# Editing a minibinder against an McrC family protein

Target, an McrC family protein from the Bacillus cereus group, possibly a single domain: MLKLYLERCLGYLELVDVVHFTEKEFKSITFNRQNERFRQAALFAKLIVERATMYSKGRGASSFSFFFQMNMLFEKYIEVALQEAIGNNKIISQHAEKRLLRNKKSGRQNILLKPDFVIDNVIIMDTKWKSATNNGRSSYVQSDIYQVYAYVTAYKEVQRCILLYPKQEGEVIHPVWEVIDTEKTIEMCTVRIDEFPETVRELKGIIKGNSAFLDI

Starting binder, 68 residues: DDDDDDDDDSEDVKLLKKLLKKLRKVRKKLKKEIKENGDPDSEEVKNLKMFLMLVISAIGMVEEQLNQ

Predicted complex (target, then binder):
Amino acid sequence: MLKLYLERCLGYLELVDVVHFTEKEFKSITFNRQNERFRQAALFAKLIVERATMYSKGRGASSFSFFFQMNMLFEKYIEVALQEAIGNNKIISQHAEKRLLRNKKSGRQNILLKPDFVIDNVIIMDTKWKSATNNGRSSYVQSDIYQVYAYVTAYKEVQRCILLYPKQEGEVIHPVWEVIDTEKTIEMCTVRIDEFPETVRELKGIIKGNSAFLDI
Amino acid sequence: DDDDDDDDDSEDVKLLKKLLKKLRKVRKKLKKEIKENGDPDSEEVKNLKMFLMLVISAIGMVEEQLNQ
């Protein structure tokens, strides 16, 4: 099934015209701008065109390589939207400082954890380039749940861990779980990715949470 | 012939306009591929639709800056 997907993607993307931007052309944009938004738009557009161009050239990207690049593209898109939503100083991207296990004999720590975003030290957000729905119902991959459970156990100050998916057509309810014997939560959320301002607005809502201000 | 007076555009604006044209081509080809694919519930089509959404967002981001 993945091989068929890859073959069809390569066949159709081969028709996309190649855009070759020299480093000089791109750097002139980044150095002459007064507005960070202009630079971000240009960089993101370039990344998309390069990904589409790479598959159009029939570079033989495997299904793994294609999905890896889409995960990175989505993660980058959300990083930019989070910076707009809550500011840079609250976000740590690609946090790679905690290990899950300690070897009992040597004391050496193993299994480096790499959550996509740590927000105010209390929220982990991990982006997933996959559909969160199947047959009109919420759908998850168990290994993704195990991954974020590891984050919850290793990051003592984190209270919410969010799996973030692209929003697709059709409205479904996604679970919010409480980790057994704790007050920590694991949540599945979707976010619009078709209009950047709407992505920003929805991320603000997701980060704010619904139940944090019940005082009745 | 194109009588557009944007020959006064900065090099930055010219590059964004080139990117926009390519993004619009990518959008068109993705829409065609999704339409011609037979199974709207397949993971392949779901991935193409998500990629199309990102392309549409990128077009909007570039258009916003060109209208500034």

The site combined a largely hydrophobic helical surface, including target F38, F44, I48, M70 and Y77, with loops bearing target W129, I193 and D194. The binder lay against it with two helices. All structures here were predicted, and binding outcomes were computed from their interfaces rather than measured.

## The helical face

Trial 1 was L19F + K22Q + M50L + Q65E. Binder L19 had touched target A42, A45 and K46; K22, target V49; M50, target W129, P166 and Q168; and Q65, target R37 and F38. Carrying these edits, the binder was predicted to bind worse than the incumbent, the starting design. F19 added target T22 and E65 formed a salt bridge with target R37, but Q22 and L23 both lost target V49, which may have outweighed the gains.

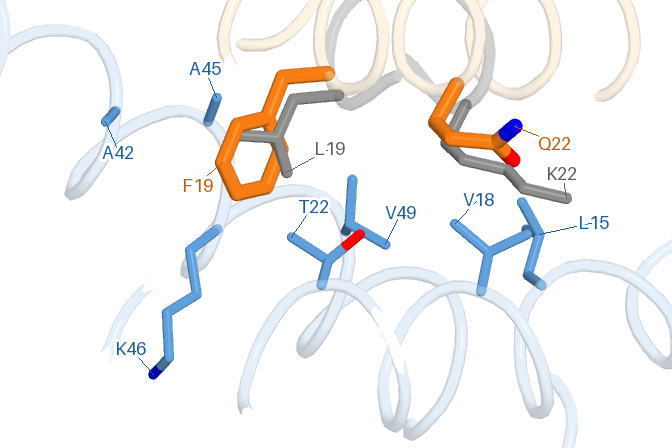
L19F and K22Q near target T22, A45 and V49, with old side chains gray, new ones orange and target residues blue. Dashes in these pictures mark polar contacts in a single prediction; the text goes by what most predictions agree on, which may be fewer bonds.

Trial 2 was E33N + E44D + M61L. Neither glutamate had a steady contact, while M61 lay against target A41, F44 and F196. This variant was predicted to bind far worse. The pose shifted and L61 kept only target F196, perhaps because branched leucine lacked methionine's reach.

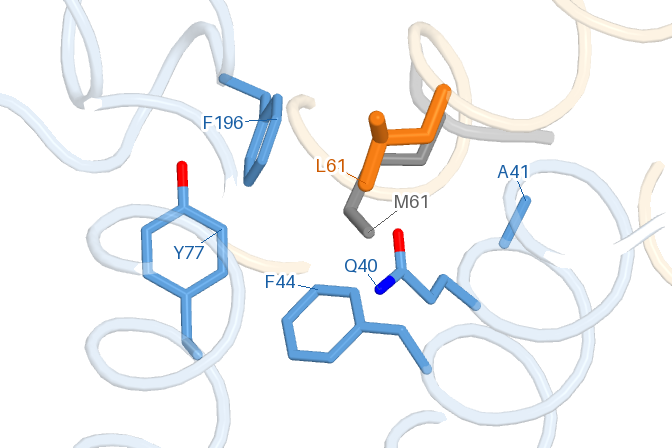
M61L near target A41, F44 and F196.

Trial 3, K22H + E33F + F51L, replaced the lysine on target V49, a free glutamate, and the ring nestled among target I48, A52, M70 and L73. In the model, it impaired binding severely. F33 found target Y5, R8, C9 and Y12, but L51 retained only target M70, suggesting that leucine underfilled the ring's space.

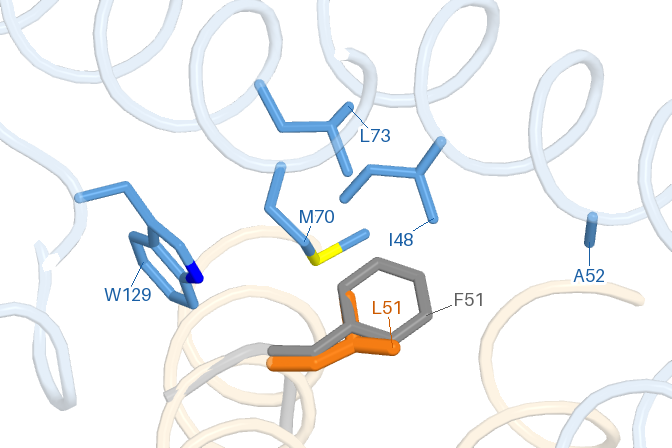
F51L near target I48, A52, M70 and L73.

## Helix 2 around target F44 and Y77

Trial 4 was D12N + E33Y + N47W + L54F. Binder D12 had touched target F38, N47 had hydrogen-bonded to target W129, and L54 had sat among target L73, Y77, W129 and I193. With these edits, the binder was predicted to hold the target much less firmly. W47 lost the hydrogen bond, while F54 additionally met target F44, M70 and F74. The wider contact may have reflected crowding.

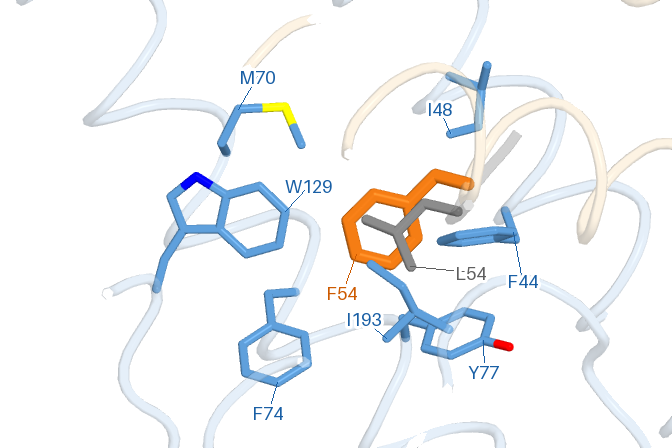
L54F near target F44, M70, Y77 and W129.

Trial 5 was K22L + E44V + S57F. Besides the lysine on target V49 and a free glutamate, it replaced a serine hydrogen-bonded to target Y77 and the F196 backbone. The edits made predicted binding much weaker. F57 lay against target F44, Y77 and F196 without either bond, and M61 lost target F196. The position seemed to suit a small hydroxyl side chain.

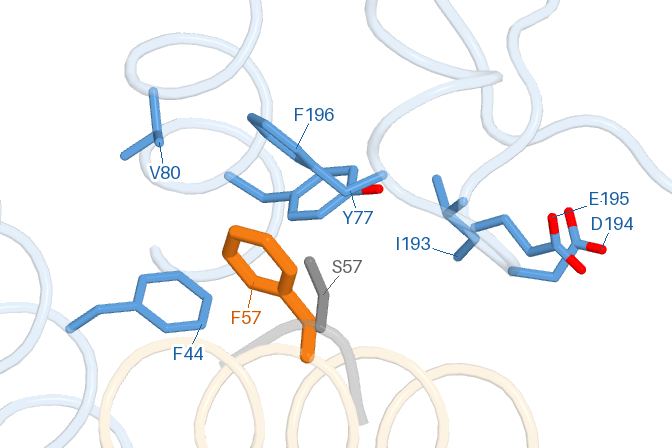
S57F near target F44, Y77 and F196.

Trial 6 was L15D + E44D + A58K. Binder L15 had grazed target F26, and A58 had rested on target F44. The set pushed predicted binding sharply downward. No reliable pose emerged, so the new contacts were unknown, though a long, charged lysine plausibly fitted poorly in alanine's tight, nonpolar spot.

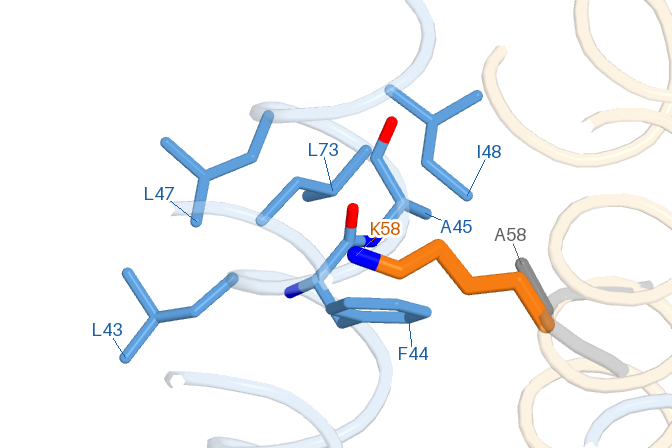
A58K near target F44, A45 and I48, with the variant laid onto the incumbent's pose.

Trial 7, L15Q + E33K + E44L + L54A, changed the same lightly engaged leucine, both free glutamates, and the leucine among target L73, Y77, W129 and I193. Carrying it, the binder was expected to bind far worse than the incumbent. Again the model could not place it confidently. Alanine at 54 may have left a cavity.

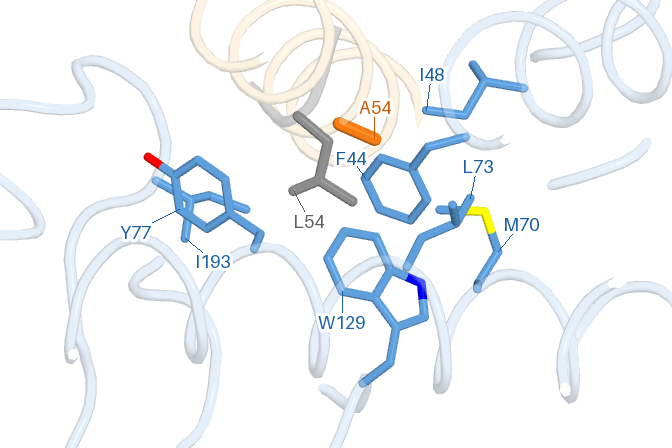
L54A near target L73, Y77, W129 and I193.

Trial 8 was L15M + L19A + E44P + M61F. The main contacts at stake were L19 on target A42, A45 and K46, and M61 on target A41, F44 and F196. The variant bound far worse in the prediction. A19 only brushed target A45, and F61 left both aromatics for target R37 and Q40. Lost packing probably contributed, and proline could have disturbed helix 2.

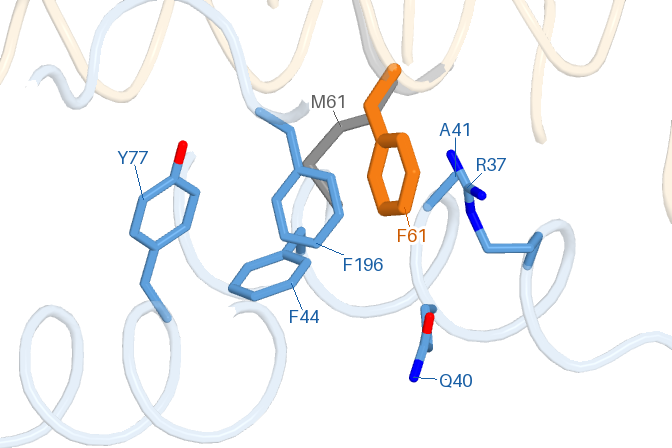
M61F near target R37, Q40, F44 and F196.

## Helix 1 and the rim of the site

Trial 9 was D5I + L15I + L19F. Binder D5 had no steady partner, L15 skimmed target F26, and L19 lay on target A42, A45 and K46. The edits improved predicted binding, and the variant became the incumbent. I15 packed against target E25 and I29, F19 reached target T22 and E25, and D12 gained hydrogen bonds to target T30; I5 stayed free. Helix 1 apparently sat better along the rim, although L19F had also featured in trial 1 and could not be credited alone.

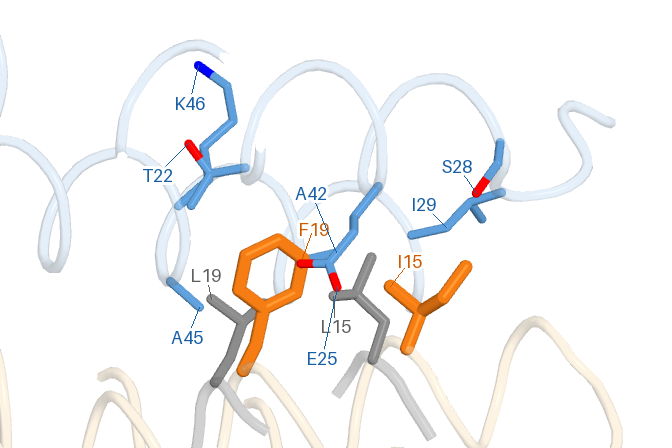
L19F and L15I near target T22, E25, I29 and A45.

Trial 10 was D12E + V13T + V26I + M50F. Binder D12 had bonded to target T30, V13 had grazed target F38, V26 had touched target A52, and M50 had lain on target W129, K130 and P166. With these edits, the modelled binder held on much less firmly. I26 added target V49, but E12 traded target T30 for N35, and F50 traded target K130 for Q168. The longer acid or the rigid ring may have unseated the helices.

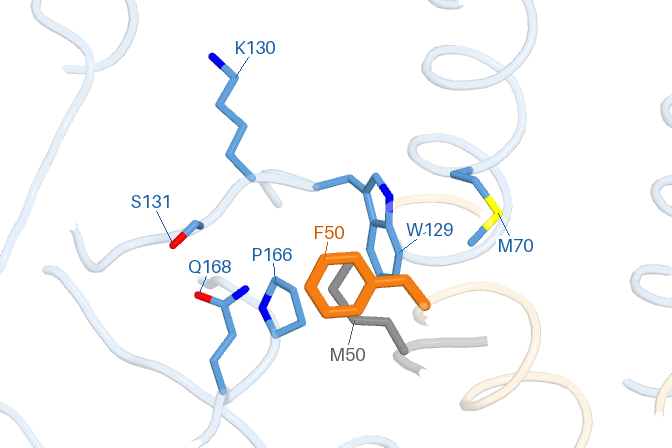
M50F near target W129, K130, P166 and Q168.

Trial 11 was L16Y + F19I + Q65V. Binder L16 had touched target F38 and A42, F19 had spanned target T22, E25, A45 and K46, and Q65 had bonded to the target F38 backbone. The edits made computed binding far weaker. Y16 kept its partners, but I19 touched only target F26, V65 lost its hydrogen bond, and D12 let go of target T30. The shorter side chains likely loosened both helices.

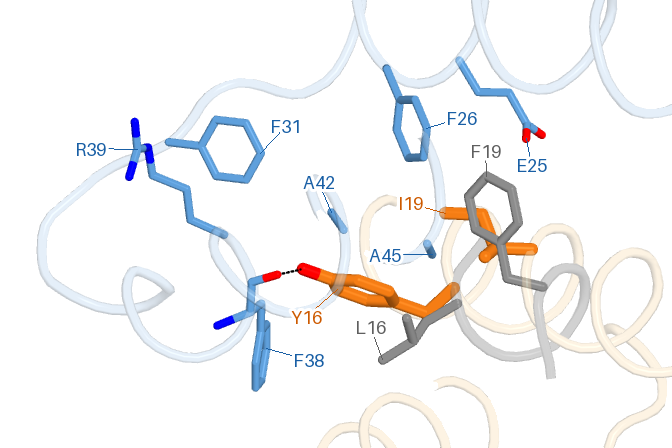
F19I and L16Y near target F26, F38, A42 and A45.

## Both helices around target I48

Trial 12 was I5D + F51K + M53Q. Binder I5 was free, F51 sat among target I48, R51, A52, F66 and M70, and M53 lay on target I193 and D194. Together the edits drove predicted binding steeply down. Q53 kept both partners, whereas K51 touched only target F67 and M70. Replacing the ring with a charge was the likeliest cost.

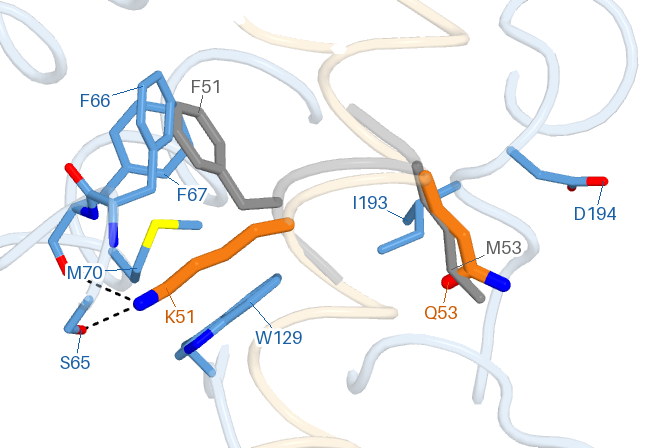
F51K and M53Q near target F67, M70, I193 and D194.

Trial 13 was K18R + V26I + M53Q + V55T. Binder K18 had barely reached target E25; V26 touched target A52; M53, target I193 and D194; and V55, target I48. Carrying these edits, the binder was predicted to bind better, and it became the incumbent. R18 formed a salt bridge with target E25, I26 extended to target I48 and V49, and Q53 and T55 kept their predecessors' partners. Charge pairing and fuller packing plausibly helped, and V26I and M53Q were evidently tolerable despite their earlier company.

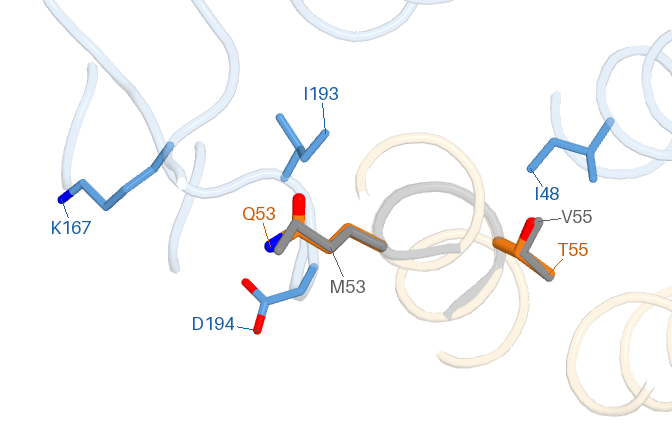
M53Q and V55T near target I48, I193 and D194.

Trial 14 was R18E + E44R + F51Q. Binder R18 paired with target E25, E44 now hydrogen-bonded to target Y55, and F51 filled its hydrophobic pocket. This variant was expected to bind worse. Both charge reversals broke those polar links, and Q51 kept only target M70. Any of these losses could have mattered.

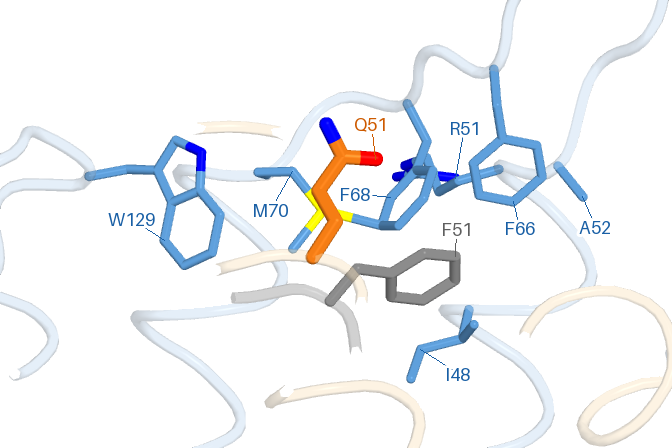
F51Q near target I48, A52, F66 and M70.

Trial 15 was F19W + K29L + M50E + S57A. Binder F19 lay across target T22, E25, A45 and K46, K29 was free, M50 spanned target W129, K130, P166 and Q168, and S57 bonded to target Y77 and the F196 backbone. The set greatly impaired predicted binding. W19 gained a hydrogen bond to target E25, but E50 engaged only target W129, A57 lost serine's bonds, and D12 lost target T30. Those losses probably dominated.

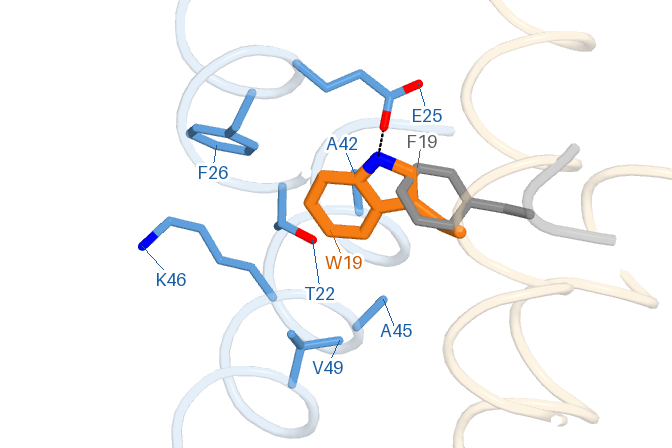
F19W near target T22, E25, F26 and A45.

## The interface as a whole

The best design was the trial 13 variant, carrying D5I + L15I + K18R + L19F + V26I + M53Q + V55T. It had a confidently modelled interface and was predicted to bind better than the start.

Final binder: DDDDIDDDDSEDVKILKRFLKKLRKIRKKLKKEIKENGDPDSEEVKNLKMFLQLTISAIGMVEEQLNQ

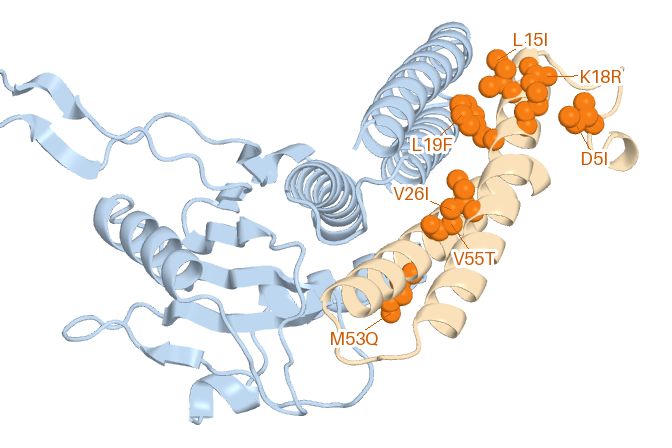
The final complex, with the target pale blue, the binder pale orange and side chains that differ from the start as orange spheres.

Because edits always came in groups, the preferences at single positions were inferences. On binder helix 1, the predictions favored aspartate at 12 bonding to target T30, arginine at 18 facing target E25, and hydrophobic packing from I15, L16, F19, L23 and I26.

On binder helix 2, they favored phenylalanine at 51 against target I48 and M70, leucine at 54 beside target Y77 and W129, and flexible methionines at 50 and 61. Polar anchors came from binder N47 at target W129, S57 at target Y77, and Q65 at the target F38 backbone. The predictions argued against shrinking binder positions 19 or 51, resizing 54, removing the hydroxyl at 57, or putting charge at 50, 51 or 58.